# A nanobody against a bacterial Cro/C1-type HTH protein

A tryptophan, the only one in the target sequence, sits on a helix near a run of acidic and polar residues. Together they form part of the site studied here, on a bacterial Cro/C1-type helix-turn-helix (HTH) DNA-binding domain-containing protein.

Target sequence: MLQLRIDEILDEQEHTKYWLFKRMEPMSYQNFNKIYNNETSSIKFDTLEKLKNALGVNYDDLFREIQN

Starting nanobody: EVQLVESGGGVVQPGGSLRLSCAASGFLIRVRRMYWYRQAAGIERELIASIVFGDYIDYVKSVKGRFTISRDNSENTMYLQMNSLRAEDTGLYYCAKRKRRAEILPGDTEEQRFYWGQGTLVTVSS

Backbone model:
């Protein structure tokens, strides 16, 4: 099962959830929070690019695989 | 295992330059915040610079404009370019990274919340 690992990256970078949210504007906090908590079944390529650029990582760094 | 190895220290005259290296293993430097600290004789380690990816760089006031932190993600190595060196820059220079939240124990001191290298000695004297 594929998930975003935003929480782990923020821990590693010592940045807050709010720090990232500000860099995702104009995205609503509600939409950001769903993405952050892996509560969505899809994500736009534009959103992935924005996340990757804001966090300064490679695209594959954004993901983790969870075994069922 | 996490390992940090500093190198590049030496003896230099005031106004001179040195470039320090921090070779990292056991983790990828591109994903995380990295630090340079220094320690003069008889005092606590002091933070001098930090970097998380190329655009989030912080310096303490005493080194800003003279020191440049950078990294080479392909070599998993962080650098500190030190220019216009002064006698007060003399000390043991450490690279460091903070432990992940899951690795920190109750009662850990602030220093115990980091992994440290062995340090590289910088001496600025005429």

All structures and effects described come from structure prediction, with no binding measurements behind them. Numbering runs sequentially along each chain and follows no antibody scheme. Residues belong to the binder unless marked as the target's, and CDR1, CDR2 and CDR3 are its binding loops.

## The three loops across the site

Q: In trial 1, is the R101->H variant a poorer binder than the starting design?

A: Yes, it is predicted to be poorer. In CDR3, R101 rests against target D11, forming a salt bridge and a backbone hydrogen bond. The variant cannot be placed reliably, so a poor fit of the histidine ring is only a possibility.

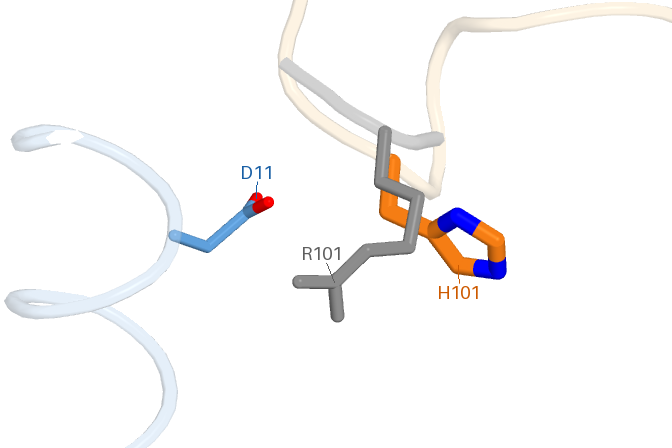
R101->H beside target D11, with the old side chain gray, the new one orange and the target's residues blue. Each close-up shows one of several predicted models, with close polar atoms joined by dashes; only those that persist from model to model count as bonds in the text.

Q: How do V31->S, R33->K, F53->S and R101->K together affect complex formation in trial 2?

A: They are predicted to leave it about the same, so the starting design stays. S31 loses a backbone hydrogen bond to target Q13, and K101 keeps only packing against target D11. K33 retains its backbone bond to target E12 but loses hydrogen bonds to target Q13 and H15, while S53 still meets target G56. The contacts do not explain why these losses cost so little.

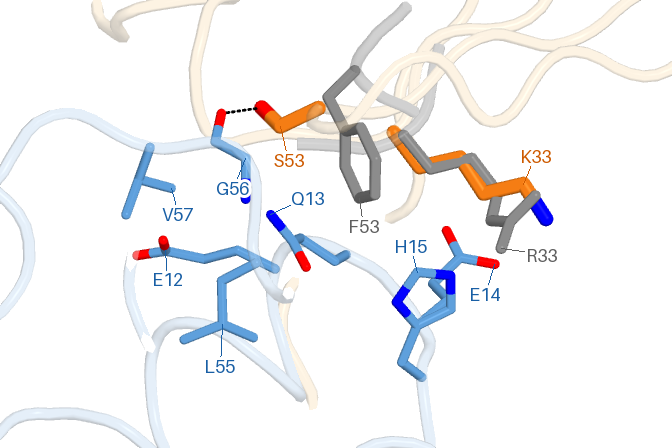
R33->K and F53->S with target E12 to H15 and L55 to V57.

Q: Do V52->D, F53->T, Y56->F and R100->Y make a better binder in trial 3?

A: No, the prediction is a worse one. Beforehand, V52 lies against target Q13 and H15, F53 meets target G56, Y56 contacts target W19 and R23, and R100 grazes target D11. The variant has no dependable pose, and no single change can be blamed.

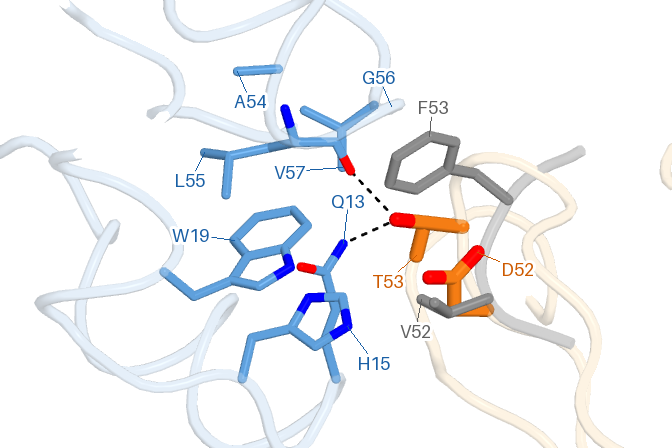
F53->T and V52->D with target residues including Q13, H15, W19 and G56.

## Around the target's acidic stretch

Q: Would you expect R32->T to loosen the binder's hold in trial 4?

A: No, the predicted hold tightens, and the change is carried forward. In CDR1, R32 packs against target E12, which the smaller threonine only brushes. Meanwhile R100 gains a salt bridge to that glutamate, and R30 and V31 settle against target D61, though R30 loses its packing with target N58. Removing a long side chain may let its neighbours seat better.

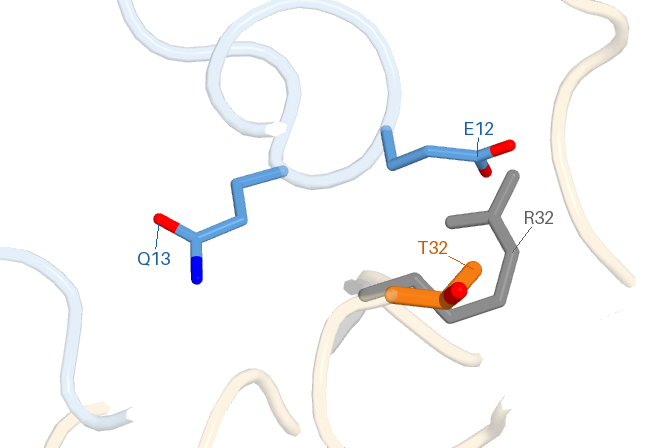
R32->T beside target E12 and Q13.

Q: In trial 5, is the variant with Y35->H, F53->T, K97->H and R101->Y a poorer binder than the best design so far?

A: Yes, it is modelled as poorer. Salt bridges from K97 to target E12 and from R101 to target D11 disappear. H35 keeps a hydrogen bond to target E14 without the packing, and T53 still meets target G56. Less positive charge facing the acidic stretch is a plausible cause, though the changes are not separated.

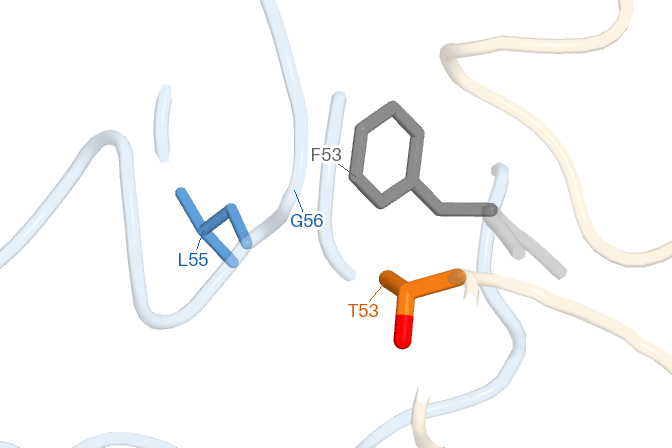
F53->T beside target L55 and G56.

Q: What outcome do you predict for complex formation with R100->Y in trial 6?

A: It is predicted to be strongly disfavoured. R100 in CDR3 now lies against target D11 and E12 and forms a salt bridge with the latter. A neutral ring probably suits these carboxylates poorly, although the variant's pose is too uncertain to confirm this.

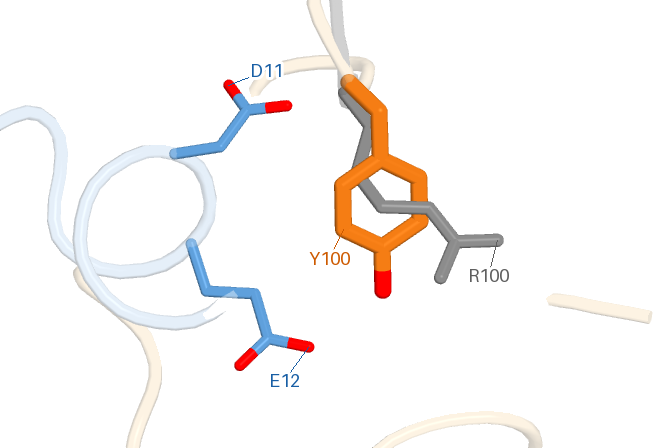
R100->Y beside target D11 and E12.

## CDR2 and its neighbours

Q: Does Y56->W make a better binder in trial 7?

A: Yes, it is predicted to, and the variant becomes the best design so far. Y56 rests on target W19, whereas the new tryptophan has no lasting target contact. Nearby F53 gains packing against target L55, so the benefit may be indirect.

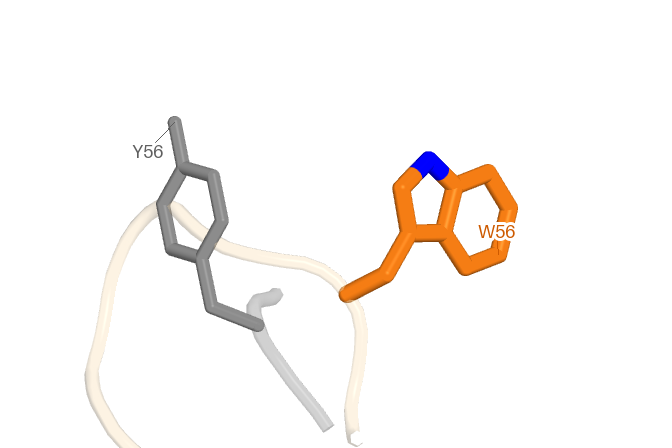
Y56->W, with the old binder laid onto the new pose and no target residue close enough to draw.

Q: Would you expect V31->I, F53->N, D55->R and W56->D to loosen the hold in trial 8?

A: No, the computed hold tightens, and all four changes are kept. I31 packs against target V57 and D61, as valine does. N53 trades packing on target L55 and G56 for glancing contacts, R55 finds no steady partner, and D56 skims target H15 and W19. These contacts do not explain the gain, and no one change can take the credit.

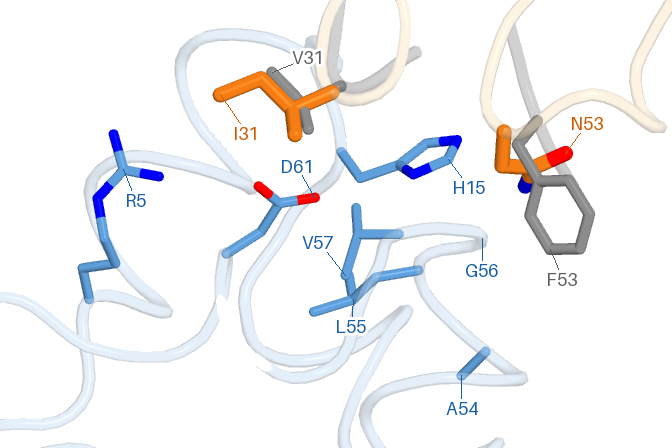
V31->I and F53->N with target residues including L55, G56, V57 and D61.

## Along the target's helix end and adjoining loop

Q: In trial 9, is the Y35->H variant a poorer binder than the best design so far?

A: No, it is predicted to be about equivalent, and is not adopted. In CDR1, Y35 both packs against target E14 and hydrogen-bonds to it. Histidine keeps only the bond, suggesting that this polar contact matters more than the packing.

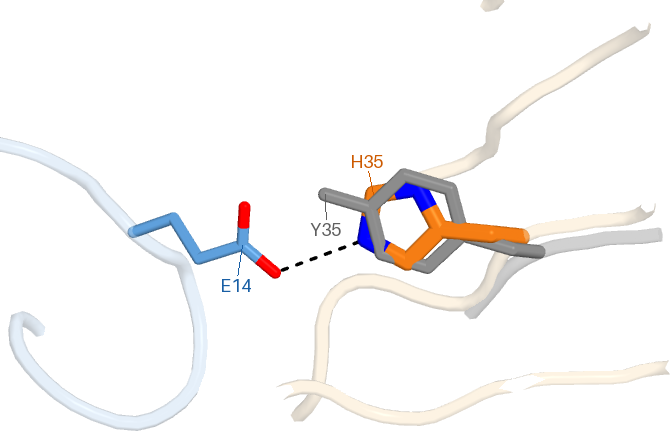
Y35->H beside target E14.

Q: How do T32->Y, R33->D, N53->I and R101->N affect complex formation in trial 10?

A: It is predicted to be heavily disfavoured. Beforehand, R33 engages target E12 through H15 and R101 pairs with target D11, while T32 and N53 make only light contact. Aspartate at position 33 could be repelled by the acidic stretch, but with several changes and no trustworthy pose, that remains an inference.

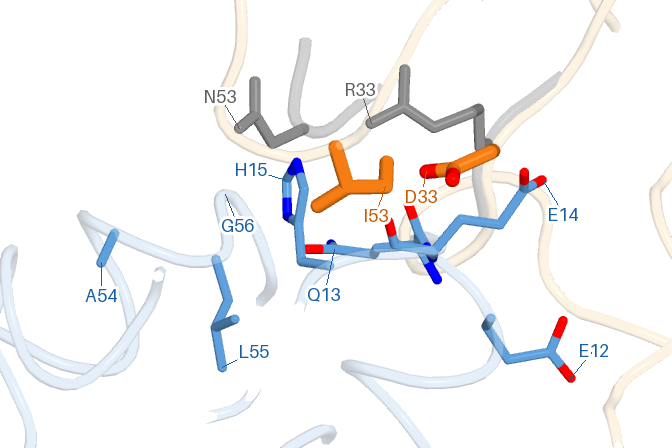
N53->I and R33->D, laid onto the earlier design's pose, with target E12 to H15 and A54 to G56.

Q: Does Y35->F make a better binder in trial 11?

A: No, it is predicted to make a worse one. Without the hydroxyl, the ring loses its hydrogen bond to target E14 and scarcely reaches that residue. R98 gains a salt bridge to the same glutamate, apparently without making up the loss. Since histidine is tolerated, position 35 seems to need a hydrogen-bond donor.

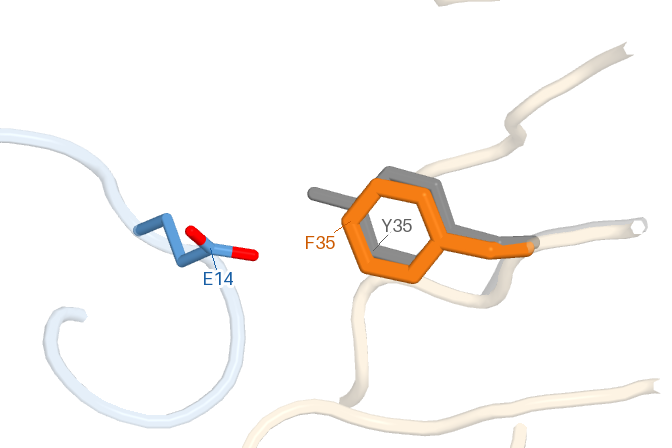
Y35->F beside target E14.

Q: Would you expect V52->S to loosen the hold in trial 12?

A: Yes, the modelled hold loosens greatly. V52 in CDR2 fits against target Q13 and H15, which serine hardly reaches. Even polar residues offer surfaces for packing, and the branched, nonpolar valine probably fills a space that serine leaves open.

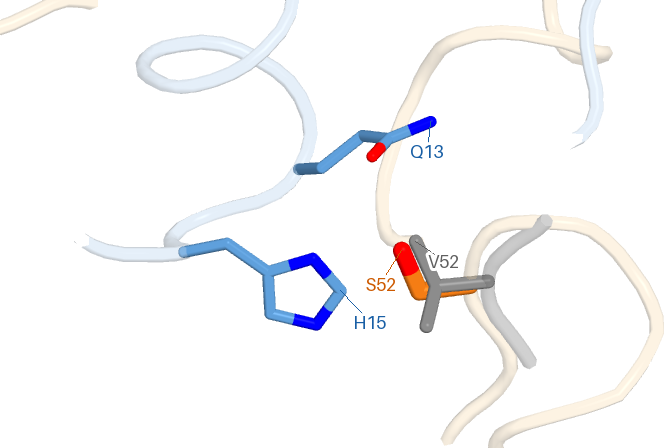
V52->S beside target Q13 and H15.

## CDR3, CDR1 and the target's carboxylates

Q: In trial 13, is the R101->N variant a poorer binder than the best design so far?

A: No, its predicted binding is much the same, and arginine stays. Asparagine keeps the packing and backbone bond with target D11 and replaces the salt bridge with a hydrogen bond. N53 also gains contacts with target Q13 and L55. A charge at position 101 appears dispensable here.

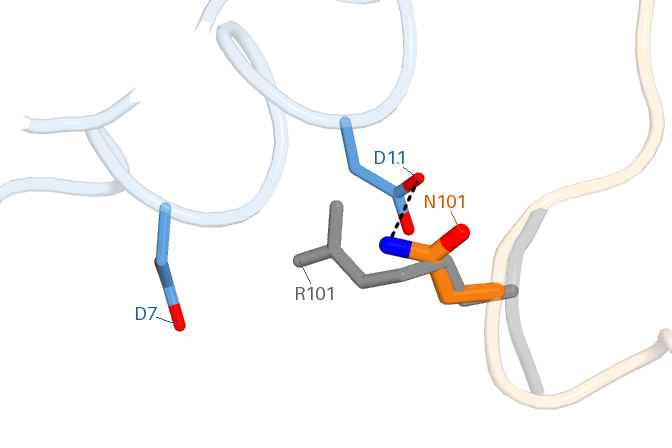
R101->N beside target D7 and D11.

Q: What do you predict for complex formation with R33->N, D56->N, R98->M and R100->K in trial 14?

A: It is computed to be strongly disfavoured. N33 loses the hydrogen bond to target H15, K100 only grazes target D11 and E12, and N56 has no stable contact, while M98 still lies against target E14. The pose shifts, costing Y35 and V52 some packing and bringing R30 near the like-charged target R5. That rearrangement may explain the result, but it cannot be traced to one change.

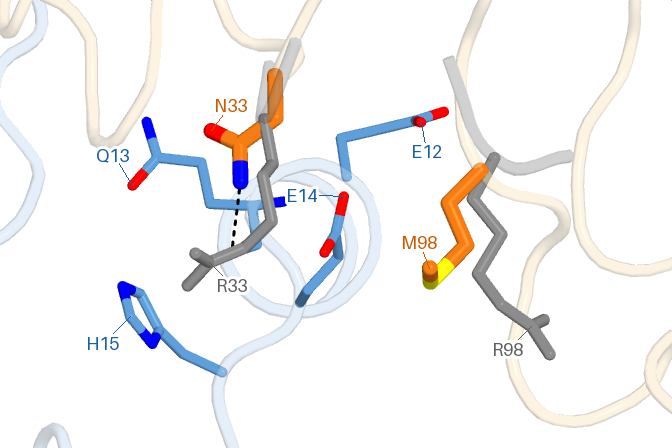
R33->N and R98->M with target E12, Q13, E14 and H15.

Q: Does R101->K make a better binder in trial 15?

A: No, it is predicted to be little different, and is not kept. Lysine preserves the packing and backbone bond with target D11 without the salt bridge. As with asparagine, this suggests that the ion pair itself adds little.

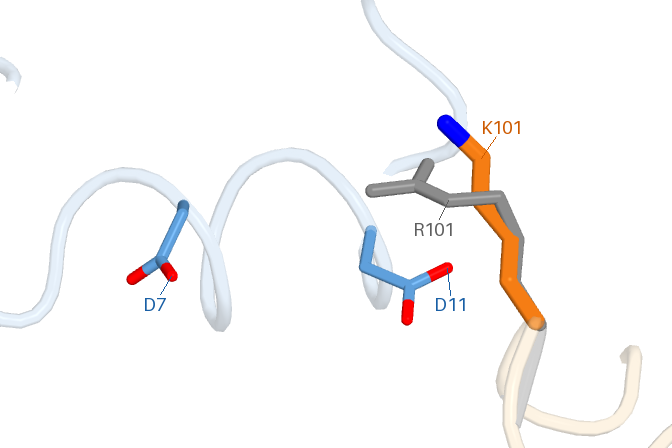
R101->K beside target D7 and D11.

Q: Would you expect K97->S to loosen the hold in trial 16?

A: Yes, the predicted hold is far looser. K97 in CDR3 forms a salt bridge with target E12, whereas the short, neutral serine makes no sustained target contact. I31 gains contacts and R30 loses its packing on target D61, but the missing ion pair is the likeliest cause.

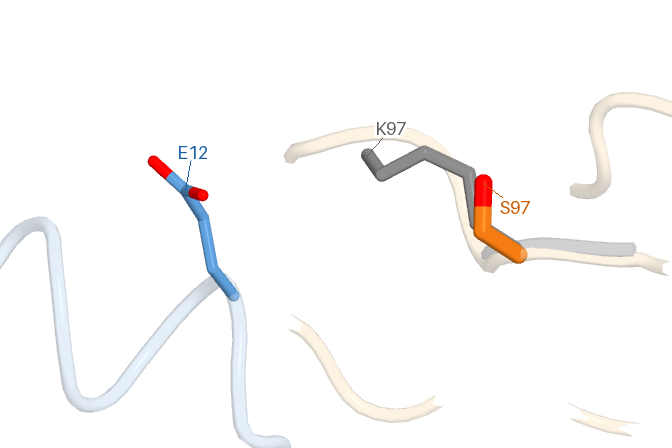
K97->S beside target E12.

## The whole interface

The best design overall comes from trial 8 and differs from the start by V31->I, R32->T, F53->N, D55->R and Y56->D. It is predicted to bind far better than the start, with a confidently modelled interface.

Final sequence: EVQLVESGGGVVQPGGSLRLSCAASGFLIRITRMYWYRQAAGIERELIASIVNGRDIDYVKSVKGRFTISRDNSENTMYLQMNSLRAEDTGLYYCAKRKRRAEILPGDTEEQRFYWGQGTLVTVSS

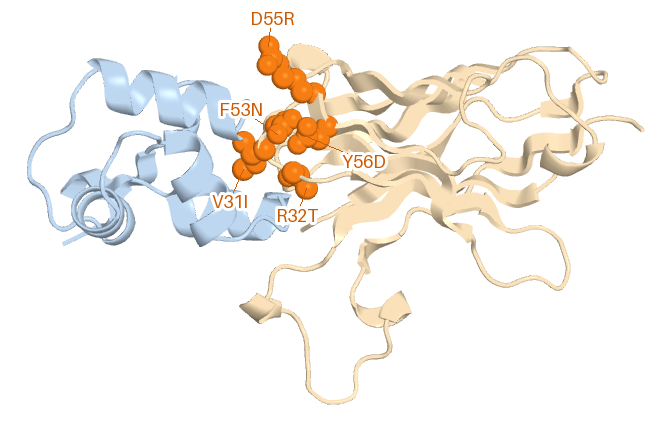
The whole final complex, with the target pale blue, the binder pale orange and side chains that differ from the start as orange spheres.

The predictions favour a binder that meets the target's acidic stretch with well-placed positive charges and hydrogen-bond donors. K97 and R100 face target E12, R33 spans target E12 through H15, and R98 and a donor at position 35, tyrosine or histidine, meet target E14. Compact nonpolar side chains supply packing: V52 against target Q13 and H15, and I31 against target V57 and D61, beside the salt bridge from R30 to target D61.

Positive charge is not favoured everywhere. Position 32 does better with threonine than arginine, and position 101 accepts arginine, lysine or asparagine, though histidine fares worse in the starting design. The predictions argue against removing the donor at position 35, and most strongly against serine at 52 or 97 and tyrosine at 100.